A methionine sits amid the site that this nanobody addresses on an EthD domain-containing protein from Nocardia. It lies on a short strand, with a loop and a helix completing the surface around it. All complexes here are predicted, and each effect on binding is computed from them rather than measured.

Target: MHLIVFSSPRAGMDEEYNTWYTEVHIPDMLEIPGVKSCTRLRAQPVGGQPPEFAYQADYDIDGDAGAVLKEIKDRSTDGRIRLSPSIDPAAMKVTVWESL

Starting nanobody: QVQLVESGGGLVQAGGSLRLSCAASGFDSINDRIAWFRRAPGKEREFVAYISIWFGYTEYTDSVKGRFTISRDHAKNTVSLQMNSLRPEDTAVYYCAKNEDPNSLDYPYWGQGTRVTVSA

In silico complex, binder last:
């Protein structure tokens, strides 16, 4: 099971965004039982079209995806998942994928 | 179906405060966003603030930063807009809107609106 998060920093904030993402956000996510690892990717343009999102985080989820989603919601609400002003919240998309 | 009901509008003197509430049917999508828009007489509807329901990320238009605060209550399925230091130019009908589609910046679901009047 994979939770794939697409997001972009606010203009000019890539360095702060990537530092926060790697050093703060991913560790907070990895505290969730069932979140095994995260691979980060930077978008590359194809065919001259700018990418819709600049970055992607692919979380490898083991076990019950519903339980992990509930933990994400709870920890986002109570602050155990720490936010950053560097992310553009209008440029954020969360998707869930099953392994075949 | 998504239903949105605003409340908390009214008449207030400049410098005063109001708290608007938006009751929504369920916050069940991880990509749910609730926004407040406003329309002053003779003007186009403009963005005020939004919140990512599951993650708590917020954004504000420049004219309200530091004065307005958007917040969420998962237990009550509500989103609130705390409006402090109100000015006559904040006079408008305020609408809440919901977007569930991460591929769209359009808001397909709207409430009926609540009127805010700020007197000098």

Numbering is sequential along each chain, with no antibody scheme. Each candidate is made from, and compared with, the best design so far: the incumbent.

## Candidate 1: F55L

The binder's F55, in CDR2, rests against target I72, M92 and V94. Swapping it for leucine is predicted to stabilize the complex, and F55L carries forward. L55 only grazes those residues, while binder I30 gains contact with target L69 and I72. The smaller side chain may let CDR1 settle against the helix.

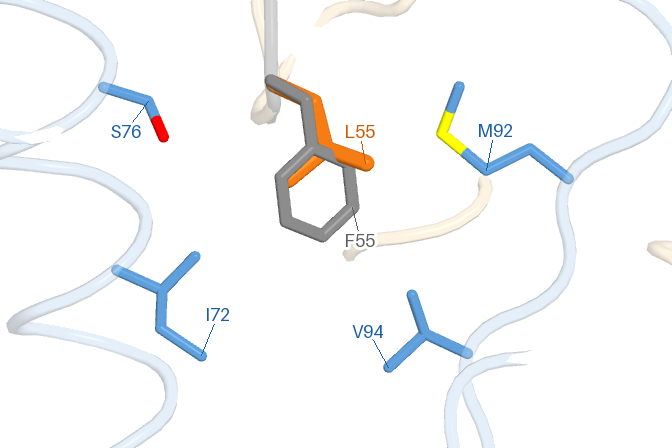
F55L beside target I72, S76, M92 and V94, with the old side chain gray, the new one orange and the target blue. These views use one predicted model apiece and draw its polar contacts as dashes; a bond that most other predictions lack is treated as absent in the text.

## Candidate 2: L55R

Arginine replaces L55, which lightly touches target I72, S76, L83, M92 and V94. Predicted binding is weaker, so leucine stays. R55 reaches toward target V5 and H25 without making firm contact, and its charge probably suits these largely nonpolar surroundings poorly.

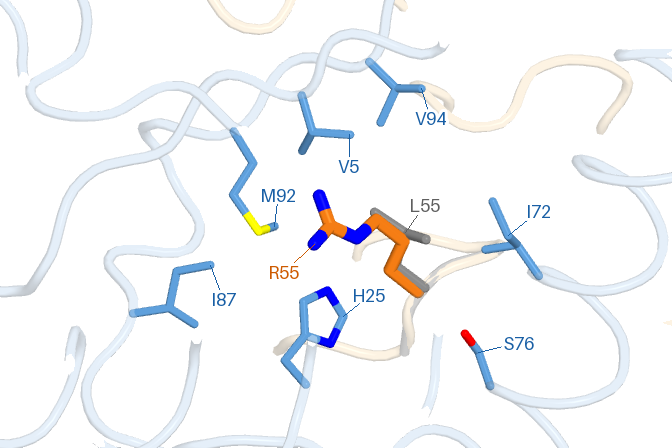
L55R with target V5, H25, I72 and M92.

## Candidate 3: I30W, Y57T, N103Y

These swaps span all three CDRs. I30 contacts target L69, I72 and V94; Y57 lies against target L83, I87 and M92; N103 hydrogen-bonds to target K93. The result is a large predicted loss. No reliable pose emerges, and the blame cannot be assigned to one swap.

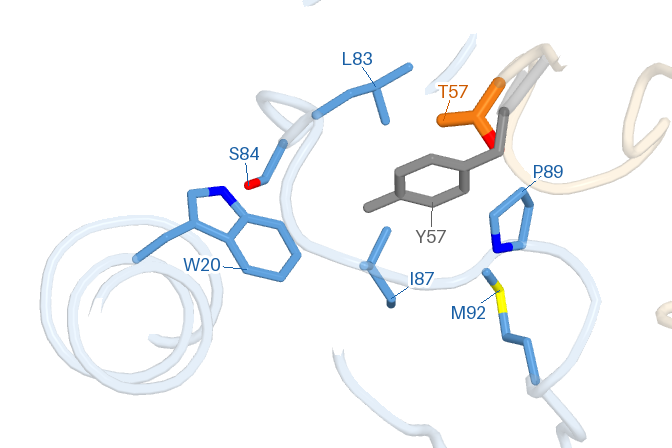
Y57T overlaid on the incumbent's pose, near target L83, I87 and M92.

## Candidate 4: R33D

This swap reverses the charge of CDR1's R33, which skims target P89 and A90. The candidate comes out far behind in the prediction. The nanobody docks differently, with D33 forming a salt bridge to target K73. That ion pair apparently cannot compensate for leaving the original arrangement.

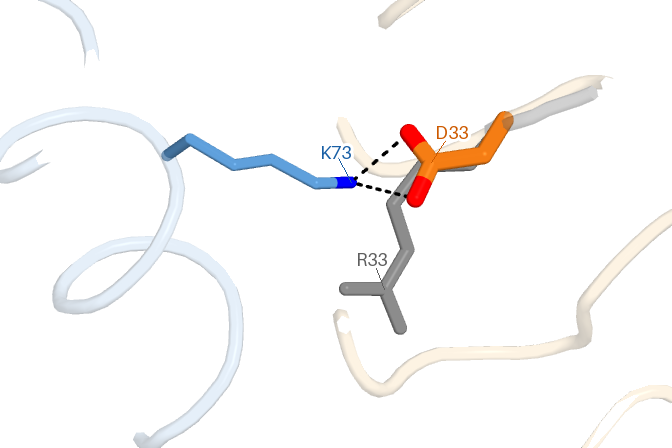
R33D and target K73, with the incumbent overlaid on the new pose.

## Candidate 5: N31F

N31 in CDR1 leans on target V94 and hydrogen-bonds to its backbone. Phenylalanine here is predicted to diminish binding sharply, leaving the pose uncertain. The ring cannot supply that hydrogen bond and may crowd the strand.

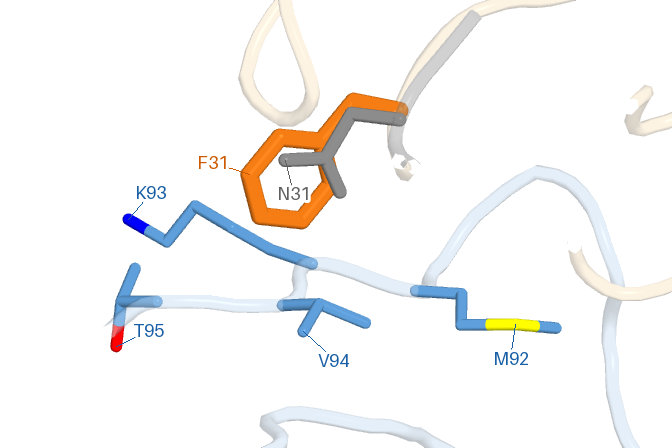
N31F overlaid on the incumbent's pose, beside target M92, K93 and V94.

## Candidate 6: N103Q

N103, the CDR3 residue hydrogen-bonded to target K93, grows by one methylene group. Predicted binding is essentially unchanged, and the incumbent stands. Q103 gives up the bond and rests on target F53, perhaps an even trade.

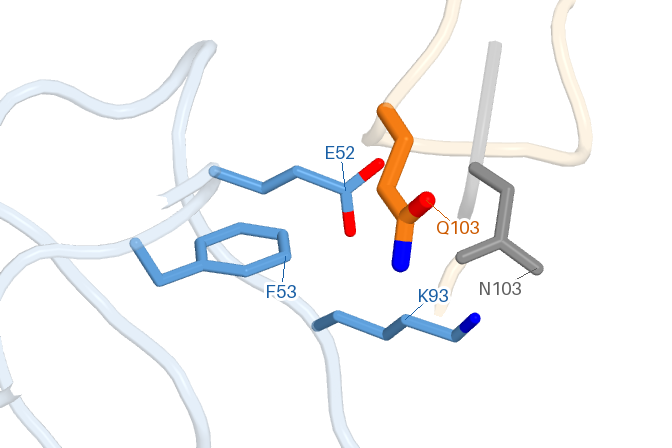
N103Q with target E52, F53 and K93.

## Candidate 7: Y57E

Glutamate replaces the CDR2 tyrosine that covers target L83, I87 and M92. This is predicted to destabilize the complex severely, and no dependable pose remains. The likely cost is placing a carboxylate, which prefers water, where a ring shielded nonpolar side chains.

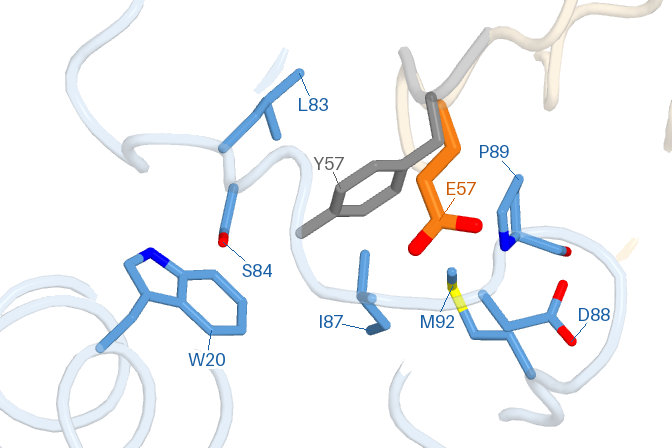
Y57E overlaid on the incumbent's pose, facing target L83, I87 and M92.

## Candidate 8: I53V

I53 in CDR2 has no consistent contact with the target, and valine shortens it by one carbon. The swap is predicted to boost binding and joins F55L in the incumbent. V53 also lacks a steady partner, so the contacts do not explain the gain.

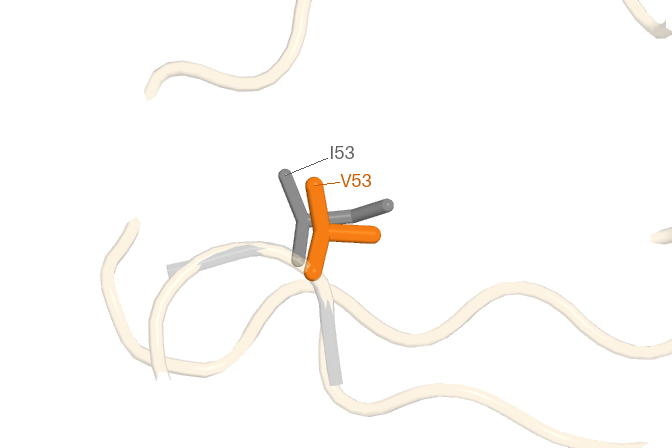
I53V, with no target residue near enough to draw.

## Candidate 9: Y57F

This swap removes only the hydroxyl from Y57, whose ring meets target L83, I87 and M92. It comes out behind in the prediction, so tyrosine stays. F57 keeps those contacts and adds target W20. The hydroxyl may serve the patch's polar rim, although no specific bond accounts for the loss.

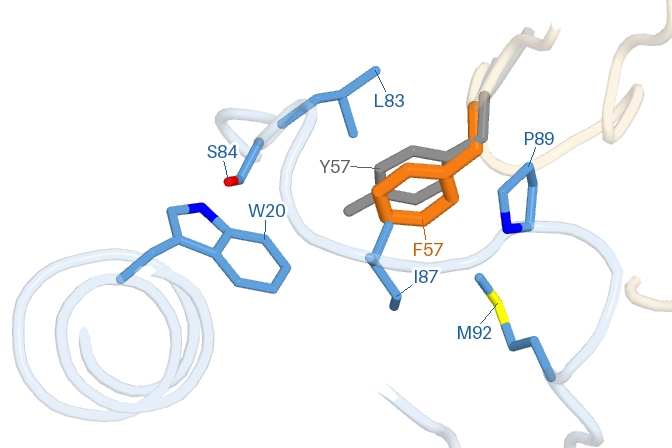
Y57F among target W20, L83, I87 and M92.

## Candidate 10: Y50D, L55F, Y57F

All three swaps fall in CDR2. Y50 rests on target P89 and hydrogen-bonds to its backbone, L55 now contacts target M92, and Y57 covers its nonpolar patch. Predicted binding is far weaker, with no trustworthy pose. Both phenylalanines trailed in earlier comparisons, and losing Y50 may add to the cost, but its share is not isolated.

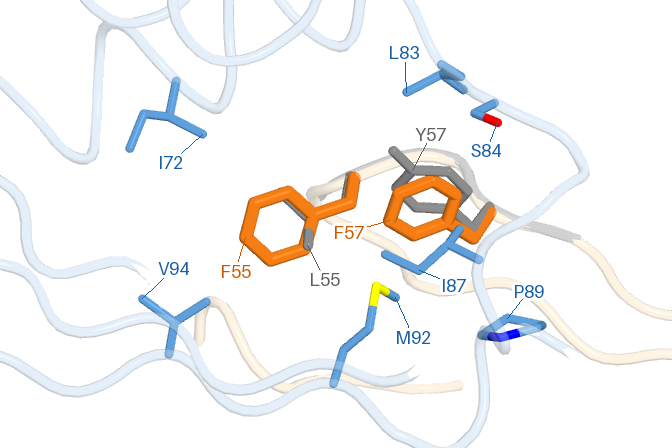
Y57F and L55F overlaid on the incumbent's pose, near target I72, L83, I87 and M92.

## Candidate 11: L55E

Glutamate takes the place of L55, next to target M92. A large predicted loss follows. E55 still touches M92, but binder H74 loses its hold on target T77, and binder N103 switches from target K93 to E52. As with arginine, charge seems unwelcome here.

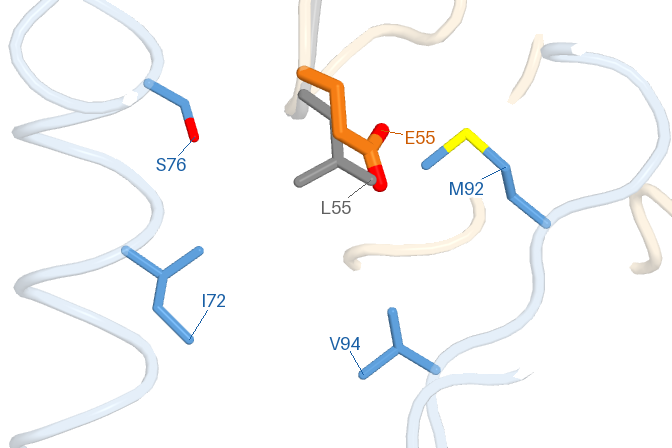
L55E with target I72, S76, M92 and V94.

## Candidate 12: S52T, P102M, L105D

S52 in CDR2 brushes target M92. In CDR3, P102 sits against target K93, and L105 grazes target A90. Together the swaps give a predicted gain, and all three carry forward.

M102 now lies on target M92, T52 skims target P89, and D105 has no regular partner. Binder Y50 shifts its hydrogen bond to the backbone of target A90, Y57 adds contact with target P89, and N103 bonds to target E52 instead of K93. Nonpolar contact between the methionines is a plausible contributor, but no swap was tested alone.

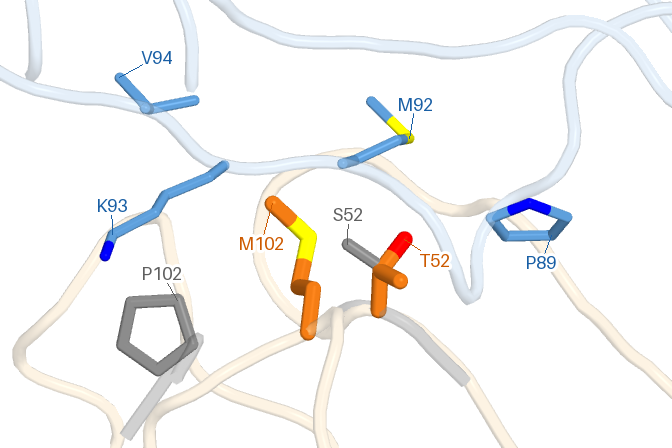
P102M and S52T near target P89, M92 and K93, with the previous binder overlaid on the new pose.

## Candidate 13: N31V, T52M, G56Y

N31 holds the backbone of target V94, while CDR2's T52 and G56 lightly touch target P89 and L83, respectively. Replacing all three is predicted to diminish binding greatly. The pose is unresolved; the missing amide, the added bulk or both could be responsible.

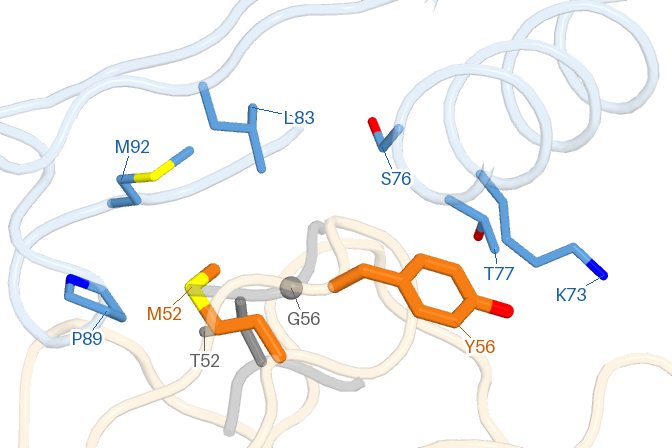
G56Y and T52M with target S76, L83, P89 and M92.

## Candidate 14: Y57K

Lysine replaces Y57, which now spans target L83, I87, P89 and M92. The candidate falls far behind in the prediction and cannot be placed reliably. With either charge faring badly and phenylalanine costing less, this patch appears to prefer an aromatic ring.

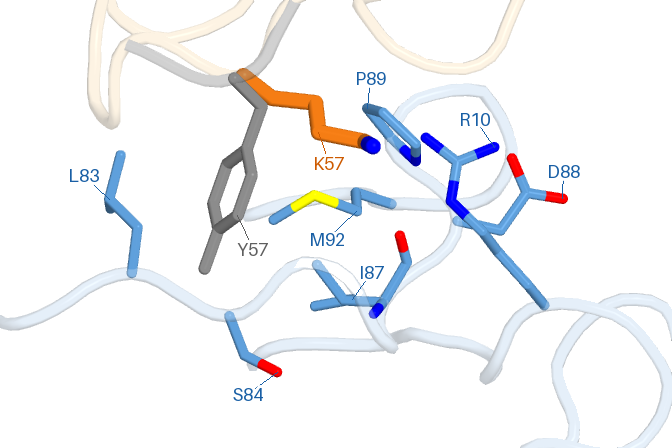
Y57K overlaid on the incumbent's pose, against target L83, I87, P89 and M92.

## Candidate 15: W54K, E59Y, M102D

In CDR2, W54 lies on target L69 and K73, and E59 forms a salt bridge with target R10. CDR3's M102 meets target M92. The three swaps are predicted to destabilize the complex greatly, and no clear pose results. They probably sacrifice both nonpolar contact and the ion pair, though their effects cannot be separated.

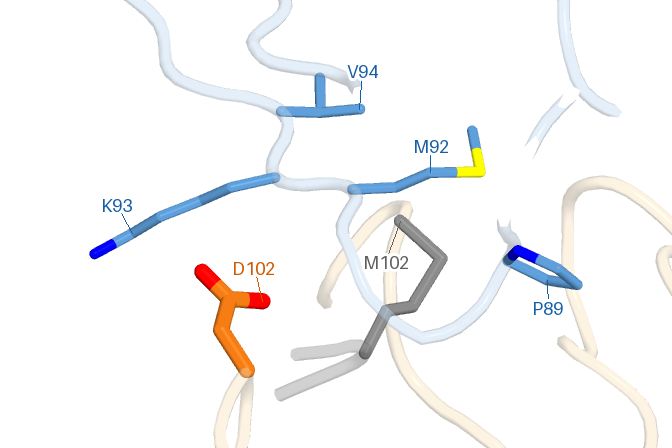
M102D overlaid on the incumbent's pose, near target M92, K93 and V94.

## Candidate 16: I30L

CDR1's I30, nestled against target L69, I72 and V94, becomes its isomer leucine. Predicted binding is much weaker. L30 loses contact with I72, although binder D28 gains a salt bridge to target K73. Where the side chain branches seems to matter for the fit between helix and strand.

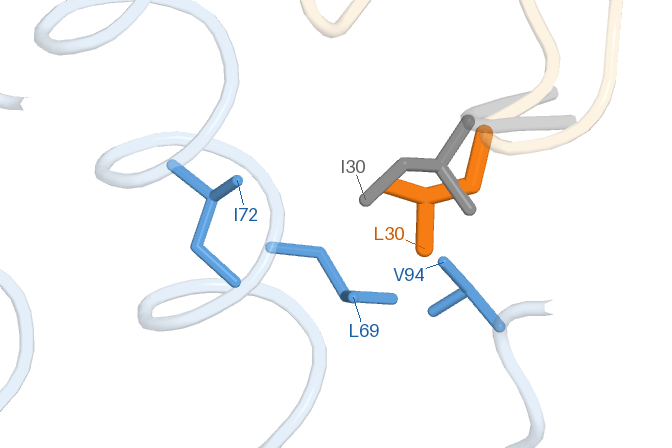
I30L with target L69, I72 and V94.

## Candidate 17: G56Q, Y57Q, N103V

G56 borders target L83, and Y57 covers target L83, I87, P89 and M92. N103 hydrogen-bonds to target E52 and touches F53. Changing all three brings a large predicted loss, with no settled pose. Removing the ring at 57 is a likely contributor, but the other swaps may also matter.

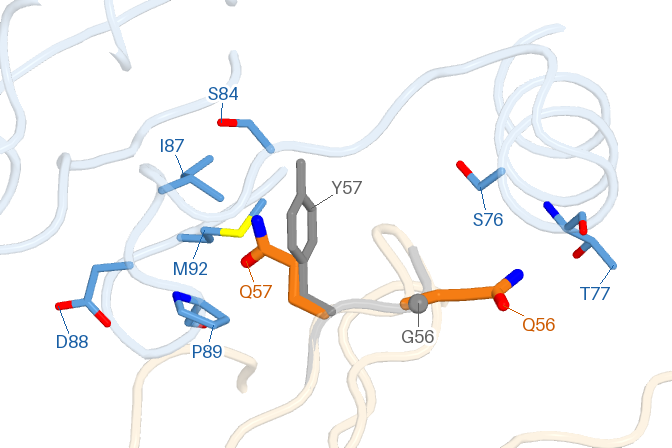
Y57Q and G56Q overlaid on the incumbent's pose, near target S76, I87, P89 and M92.

## The final incumbent

Candidate 12 is the best of the series. It carries S52T, I53V, F55L, P102M and L105D, and its predicted binding is far stronger than that of the starting nanobody.

Final nanobody: QVQLVESGGGLVQAGGSLRLSCAASGFDSINDRIAWFRRAPGKEREFVAYITVWLGYTEYTDSVKGRFTISRDHAKNTVSLQMNSLRPEDTAVYYCAKNEDMNSDDYPYWGQGTRVTVSA

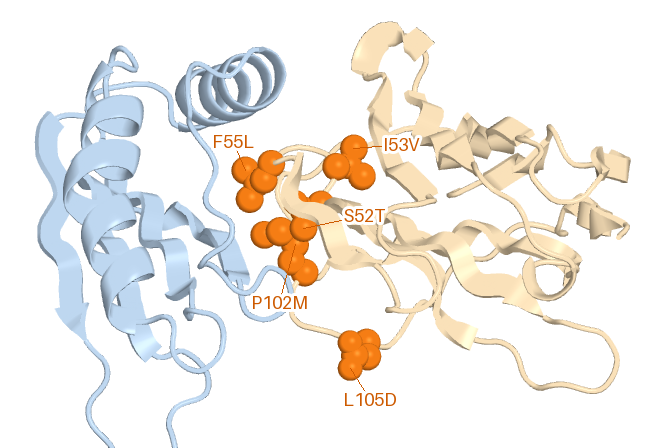
The final complex, with the target pale blue, the binder pale orange and side chains that differ from the start as orange spheres.

## What this target wants

The predictions favor closely fitted nonpolar side chains around target M92. On the binder, that means tyrosine at 57 for the L83, I87 and P89 patch, isoleucine at 30 for L69, I72 and V94, and leucine at 55. Valine at 53 is favored for unclear reasons, and T52, M102 and D105 are favored as a group.

Polar contacts surround this core. Binder N31 supplies a small amide for the backbone of target V94, while position 103 accepts asparagine or glutamine. The best model also pairs binder Y50 with target P89 and A90, W54 with L69 and K73, E59 with R10, and framework H74 with T77, though none of these four was varied alone.

The predictions argue against charge at binder positions 55 or 57, a bulky ring at 31 and aspartate at 33. Even conservative swaps at 30 and 57 are expected to weaken binding.